Substitutions in a minibinder against a bacterial sulfurtransferase

The target is a sulfurtransferase from Halalkalibacter akibai, possibly a single domain of it.

Target sequence: MPVNGINYFDLESDQLRKEVVLVDVRDYNGATKLPVEGVIHLPFAYIKRHFREIKSKEVVLVVSDPILLNLSVRFLRRKGFHVIGCYRPDHLVIQESEVKQVKA

Starting binder: MSKANALSMMRGIERELRYWEAGDPAGDPLKEIRQYEEVAREHARSSDPEVRARARRALARIERVRRLYEGQ

Computed backbone of the complex, before any changes:
């Protein structure tokens, strides 16, 4: 169940528009060990209950892996969100050049 | 981690713990409670006194929730 139309961002070098909300769907332990600033923390385990806290339709997701990405994108798109892309902080070393290419 | 980010995380943990105390968990309480305890213990060692206080409050609530669910 792959998802389409997802750009990989590098939040160290990429700028997001003011309207875009950064949603961290990782478990809290991962978010504590490798924190990302400026996020709404909504672990996927309880996103069904709290997704209305996301006050913009445009979202970039912070994820730990492709499975979490696919699940989160599918859920949020079904709720009417425009998921523009994602950021994988634990993949920066390997995928830095790829993230730069997918930002438009 | 910034103070604001840490406080936001502690607020999120405490919010979900209140649902668990009410018997309405979103996920697997025994799996999630271990991670919440690890996170709260880390923040209880913060240099910021407000972060420490919130983390200790979360740990106290975690203990209450643990008693509710480990009796299953």
């Amino acid at each position: 169940m792959p998802v389409n139309g997802i750009n990989y961002f590098d939040l160290e070098s990429d700028q997001l528009r003011k309207e875009v909300v950064l949603v961290d769907v990782r478990d809290y332990n991962g978010a504590t060990k490798l924190p990302v600033e400026g996020v709404i923390h909504l672990p996927f385990a309880y996103i069904k209950r709290h997704f209305r806290e996301i006050k913009s339709k445009e979202v970039v997701l912070v994820v730990s892996d492709p499975i979490l990405l696919n699940l989160s994108v599918r859920f949020l798109r079904r709720k009417g969100f425009h998921v523009i892309g994602c950021y994988r902080p634990d993949h920066l070393v390997i995928q830095e050049s790829e993230v730069k290419q997918v930002k438009a | 981690m910034s103070k604001a980010n840490a406080l936001s995380m502690m607020r999120g943990i405490e919010r979900e713990l209140r649902y668990w105390e009410a018997g309405d968990p979103a996920g697997d309480p025994l799996k999630e409670i271990r991670q919440y305890e690890e996170v709260a213990r880390e923040h209880a060692r913060s240099s910021d006194p407000e972060v420490r206080a919130r983390a200790r409050r979360a740990l106290a609530r975690i203990e209450r929730v643990r008693r509710l669910y480990e009796g299953q």

All structures and binding outcomes described here are computed, and none has been checked by experiment.

If the binder substitutions Met1Lys, Asn5Phe, Glu32Lys and Glu38Arg are tested together, the variant should bind less well than the starting design. Originally, Met1 rests against target Thr32 and Pro35, and Asn5 hydrogen-bonds to target His41 and the Val36 backbone, while the two glutamates make little contact. Phenylalanine cannot supply those side-chain bonds, but the variant has no reliable modeled placement, so the cause is uncertain.

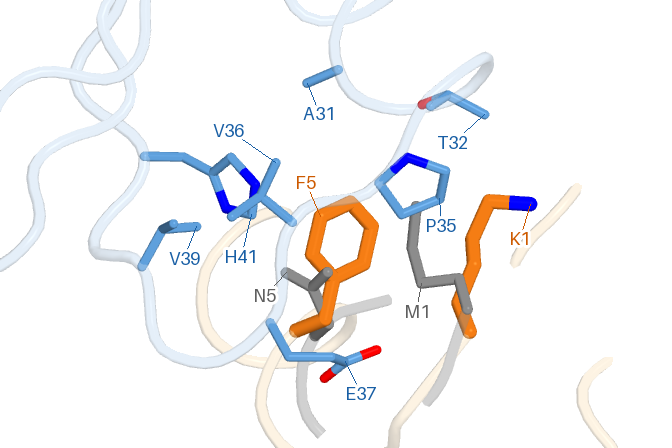
Asn5Phe and Met1Lys near target Thr32, Pro35, Val36 and His41, with old side chains gray, new ones orange and target residues blue. Each close-up shows one of several predicted models, with close polar atoms joined by dashes; the text counts only contacts that most of the models share.

With Asn5Thr, Ser8Asn, Ala26Leu and Val39Phe in place, predicted binding rises. In the binder's loop, Ala26 reaches only target Tyr46, whereas leucine extends to Lys48 and Arg49, whose long aliphatic stems suit a nonpolar neighbor. Phe39, in the second helix, keeps valine's contact with target Tyr28 and exchanges Asn29 for Thr32. Thr5 hydrogen-bonds to target Glu37 in place of the asparagine's partners, and Asn8 has no lasting contact. Added nonpolar burial may explain the gain, and the variant becomes the current lead.

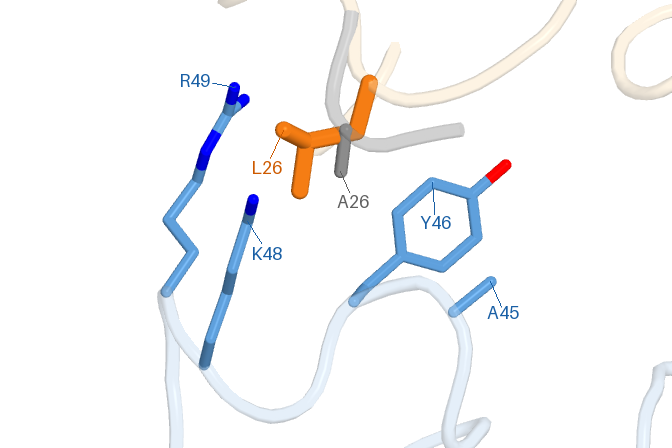
Ala26Leu beside target Ala45, Tyr46, Lys48 and Arg49.

Ile13Leu, Glu16Pro, Pro25Arg and Glu38Gly come next: predicted binding deteriorates sharply, and no dependable complex emerges. In the current lead, Ile13 touches target Tyr28, while Glu16 lies against Tyr46, forms a salt bridge with Arg49 and hydrogen-bonds to His50. The other two positions are peripheral. Proline removes the carboxylate and may distort the first helix, making it a plausible culprit.

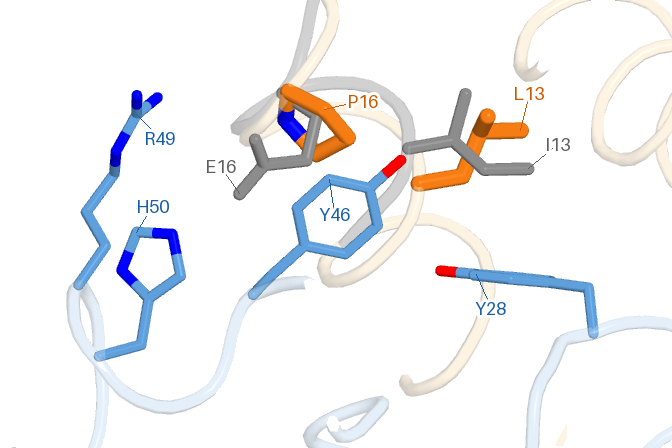
Glu16Pro and Ile13Leu, overlaid on the earlier pose, with target Tyr28, Tyr46, Arg49 and His50.

In predicted binding, the variant with Leu26Tyr and Tyr36Trp is essentially unchanged. Tyr26 keeps target Tyr46 and Arg49 but trades Lys48 for Ala45. Trp36, like the tyrosine, meets target Tyr28 and hydrogen-bonds to Tyr46. Elsewhere, binder Asn8 gains a hydrogen bond and Arg15 loses polar contacts. The larger rings seem to be accommodated without net benefit, and the current lead is kept.

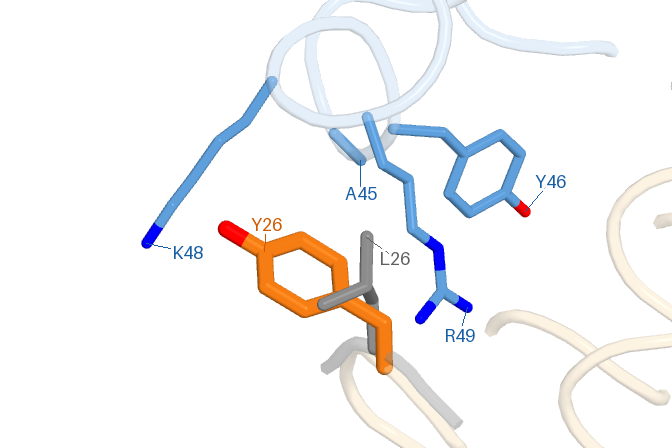
Leu26Tyr beside target Ala45, Tyr46, Lys48 and Arg49.

The combination of Met9Tyr, Glu16Lys, Pro25Gln and Phe39Leu is likely a major setback. The variant cannot be placed with confidence. In the current lead, Met9 sits against target Tyr28 and Ala31, and Phe39 against Tyr28 and Thr32, so both flanks of this patch change at once. Lys16 also puts a positive charge where glutamate paired with target Arg49, which could be repulsive.

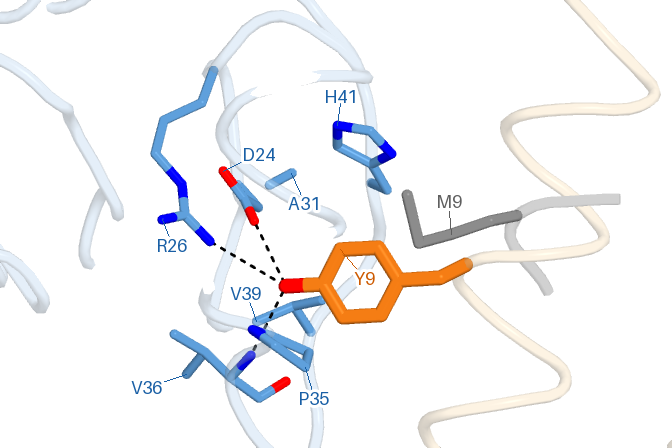
Met9Tyr among target residues including Ala31, Pro35, Val36 and His41.

The variant carrying Glu16Asp, Tyr19Asn, Leu26Ile and Glu42Lys is predicted to bind far less strongly than the current lead, and its position is unresolved. Glu42 only grazes target Thr32, but the other three residues all engage target Arg49. Aspartate has a shorter reach, asparagine lacks the ring that covers Arg49 and His50, and isoleucine branches closer to the backbone. Together they may dismantle this part of the interface.

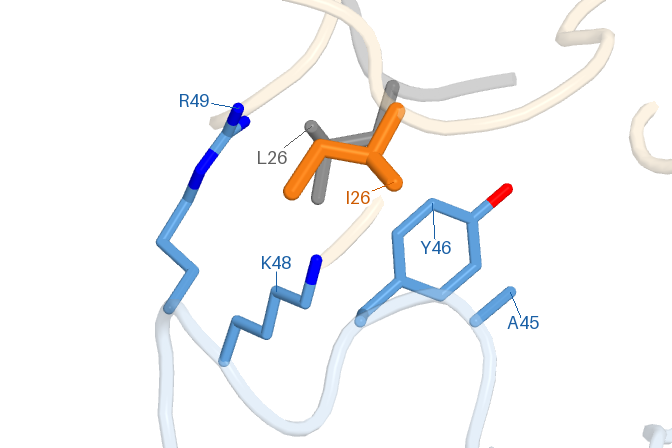
Leu26Ile beside target Ala45, Tyr46, Lys48 and Arg49.

If Thr5Asp, Leu30Arg, Gln35Asp and Phe39Val are tested, the variant should come out behind the current lead. Asp5 finds the backbone of target Gly38, but brings a negative charge close to Glu37, threonine's former partner. Asp35 gives up glutamine's hydrogen bonds to the backbone of target Tyr28 and Asn29, Val39 no longer reaches Thr32, and position 30 stays out of contact. Binder Glu16 also loses its salt bridge. Repulsion and reduced contact probably both contribute.

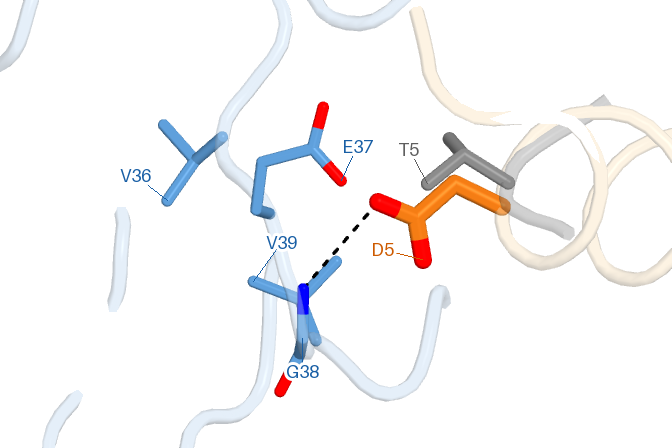
Thr5Asp beside target Val36, Glu37, Gly38 and Val39.

With Glu38Arg alone in place, predicted binding rises. The glutamate, in the binder's second helix, only brushes target Asn29, whereas the longer arginine hydrogen-bonds to it, a likely source of the gain. The same substitution was in the first variant, where its companions may have masked it. This variant becomes the current lead.

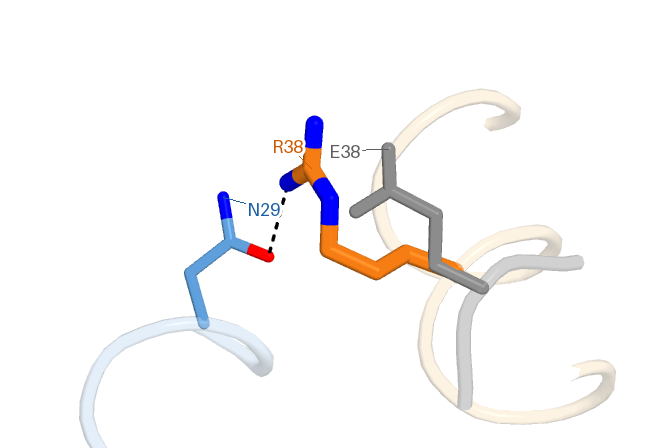
Glu38Arg beside target Asn29.

Met1Gln, Arg15Leu, Leu26Ile and Gln35Met follow: predicted binding falls far below that of the current lead, with no trustworthy arrangement of the two chains. Leucine cannot reproduce the hydrogen bond from Arg15 to target His50 or its salt bridge with Glu53. The contacts of Met1 with target Pro35, Leu26 around Arg49 and Gln35 around Asn29 are also at stake. Leu26Ile again accompanies a large loss, though it is never examined alone.

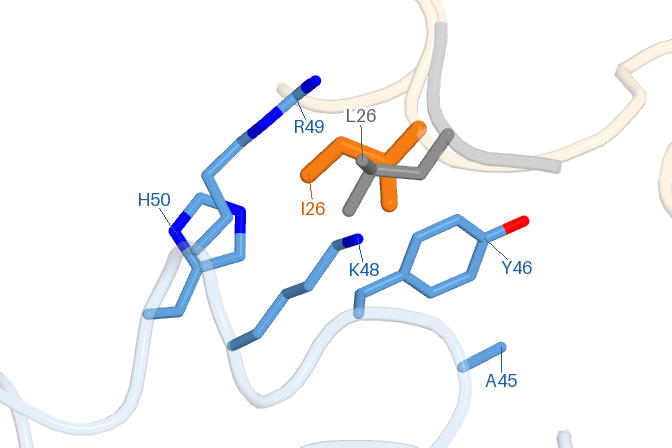
Leu26Ile, overlaid on the earlier pose, with target Tyr46, Lys48, Arg49 and His50.

Binding-wise, the variant with Thr5Ile, Asn8Ala, Ile13Phe and Trp20Met is predicted to be severely impaired. Isoleucine lacks the hydroxyl with which Thr5 can bond to target Glu37, and Phe13 adds bulk beside target Tyr28. Asn8 and Trp20 have little contact to lose. Without a credible model of the complex, the size of the loss remains unexplained.

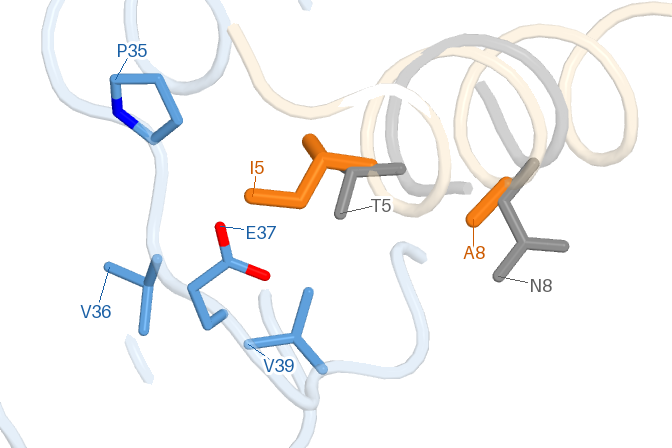
Thr5Ile and Asn8Ala near target Pro35, Val36, Glu37 and Val39.

Introducing Met1Ala, Leu26Met, Tyr36Arg and Phe39Tyr is likely a large step backward, and the binder finds no well-defined position. All four sites touch the target in the current lead. Tyr36 lies against target Tyr28 and hydrogen-bonds to Tyr46, with Phe39 also meeting Tyr28. Replacing a ring with a flexible, charged chain may suit this aromatic cluster poorly, although the other changes could contribute.

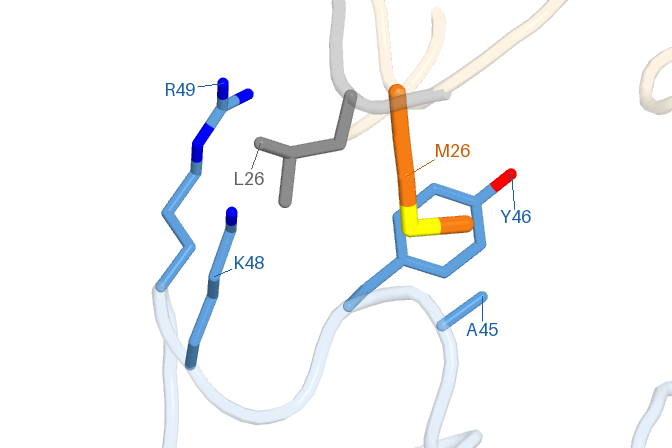
Leu26Met, overlaid on the earlier pose, with target Ala45, Tyr46, Lys48 and Arg49.

The His43Leu variant is expected to bind less strongly than the current lead. Neither side chain at this second-helix position makes lasting contact with the target, and the only change is that binder Met1 now touches target Thr32. The contacts do not explain the loss.

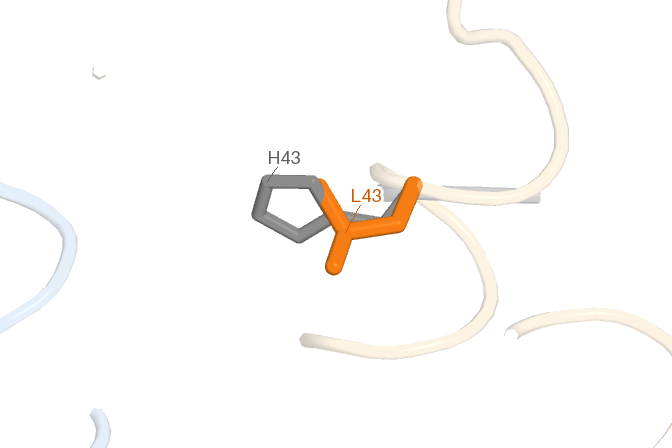
His43Leu, with no target residue near enough to be drawn.

If Leu26Pro and Gln35Leu are tested, the variant should fall far behind the current lead. No convincing complex forms in the model. Proline would constrain the loop and shorten its reach toward target Tyr46, Lys48 and Arg49. Leucine lacks the amide that lets Gln35 bond to the backbone of target Tyr28 and Asn29. The two effects cannot be separated.

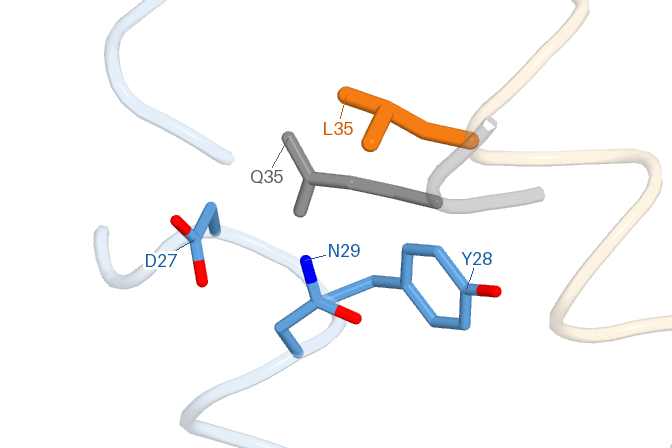
Gln35Leu beside target Asp27, Tyr28 and Asn29.

With Met9Phe, Lys31Arg, Tyr36Trp and Ala58Ile in place, predicted binding rises. Phe9 retains methionine's contacts with target Tyr28, Ala31 and His41 and extends to Thr32 and Pro35, as a broad ring filling the patch might. Arg31 forms a salt bridge with target Asp27, which lysine did not engage. Trp36 now lies against target Tyr46 as well as bonding to it, while Ile58 remains outside the interface. The gains appear to outweigh the release of target Glu37 by binder Ser2 and of Tyr28 by Phe39. The variant becomes the current lead.

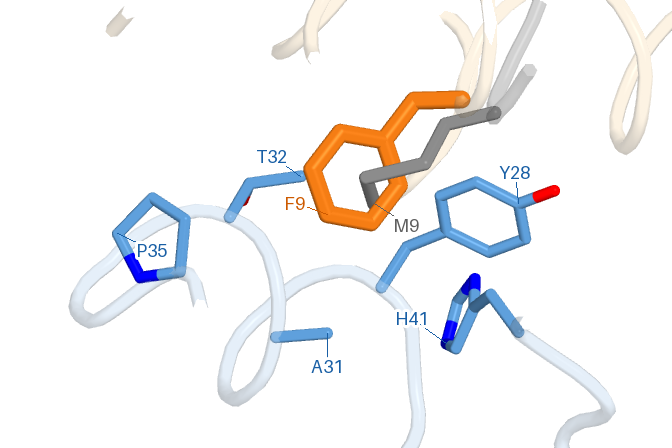
Met9Phe among target Tyr28, Ala31, Thr32, Pro35 and His41.

Ile13Phe and Gln35Gly are then combined: predicted binding improves over the current lead. Phe13 stays against target Tyr28 but loses a backbone hydrogen bond to it, and Gly35 surrenders nearly all of glutamine's contacts. Binder Arg15 gains a hydrogen bond to target Tyr28 and Asn8 engages His41 and the Val39 backbone, while Glu16 loses its salt bridge and Phe9 its backbone bond. Removing a side chain may let the binder settle differently around the added ring. Evidently neither Phe13 nor the loss of the Gln35 amide is prohibitive in itself. Both substitutions are carried forward.

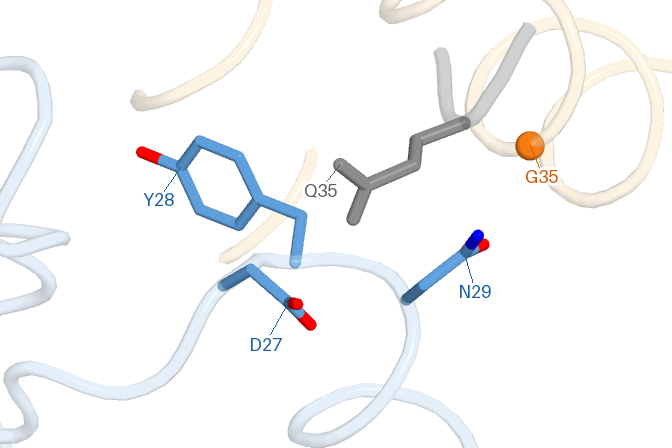
Gln35Gly beside target Asp27, Tyr28 and Asn29.

In predicted binding, the variant with Phe9Asn, Arg15Gln, Tyr19Phe and Leu26Phe is greatly impaired, and its placement is uncertain. Asparagine offers little of the nonpolar surface of Phe9, and glutamine cannot form the salt bridge to target Glu53. Phe19 and Phe26 also alter the side chains around target Arg49. Weakening several anchors together probably accounts for the result.

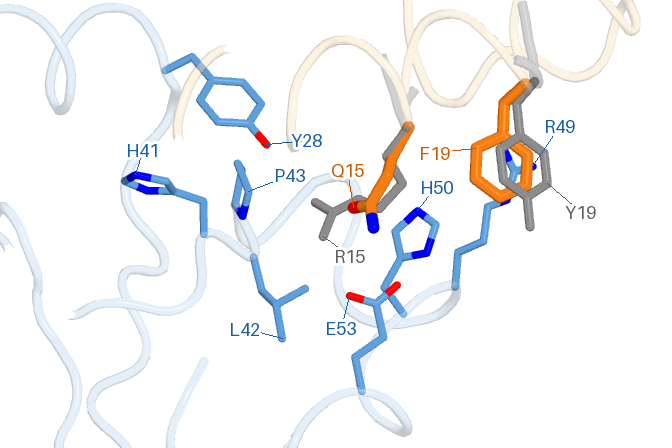
Arg15Gln and Tyr19Phe, overlaid on the earlier pose, with target Tyr28, His41, Arg49, His50 and Glu53.

The best design overall is therefore the lead obtained with Ile13Phe and Gln35Gly. It also carries Asn5Thr, Ser8Asn, Met9Phe, Ala26Leu, Lys31Arg, Tyr36Trp, Glu38Arg, Val39Phe and Ala58Ile. Its interface is modeled with confidence, and its predicted binding is far better than that of the starting design.

Final binder: MSKATALNFMRGFERELRYWEAGDPLGDPLREIRGWERFAREHARSSDPEVRARARRILARIERVRRLYEGQ

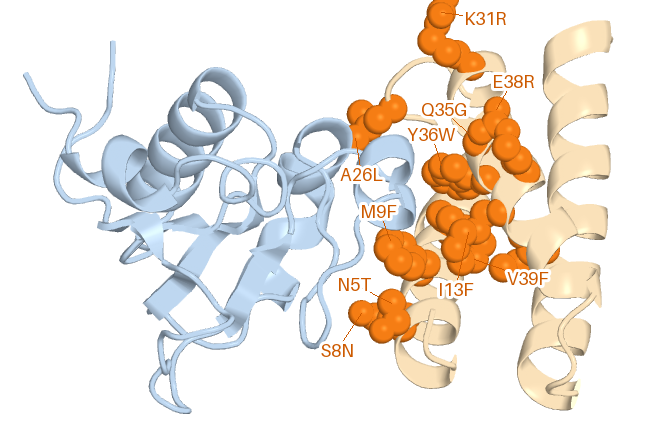
The final complex, with the target pale blue, the binder pale orange and side chains that differ from the start as orange spheres.

The predictions favor aromatic side chains at binder positions 9, 13, 36 and 39, covering target Tyr28 and the surfaces at Thr32, Pro35, His41 and Tyr46. Around target Arg49 and His50, they favor leucine at position 26 (tyrosine appears tolerated), Tyr19, Glu16 and Asp24, which forms a salt bridge with Arg49. Arg15 supplies the positive partner for target Glu53, and Asn8 a hydrogen bond to the Val39 backbone. Arginine at position 38 is the only benefit shown in isolation, although its bond to target Asn29 does not persist in the final model. Position 35 can be as small as glycine, at least alongside Phe13.

The predictions disfavor leucine at position 43 and, less certainly because the changes came in groups, an acid at position 5 near target Glu37, proline at 16 or 26, isoleucine at 26, replacement of Arg15 or Glu16, and small polar or charged residues in place of the rings at 9, 19 and 36.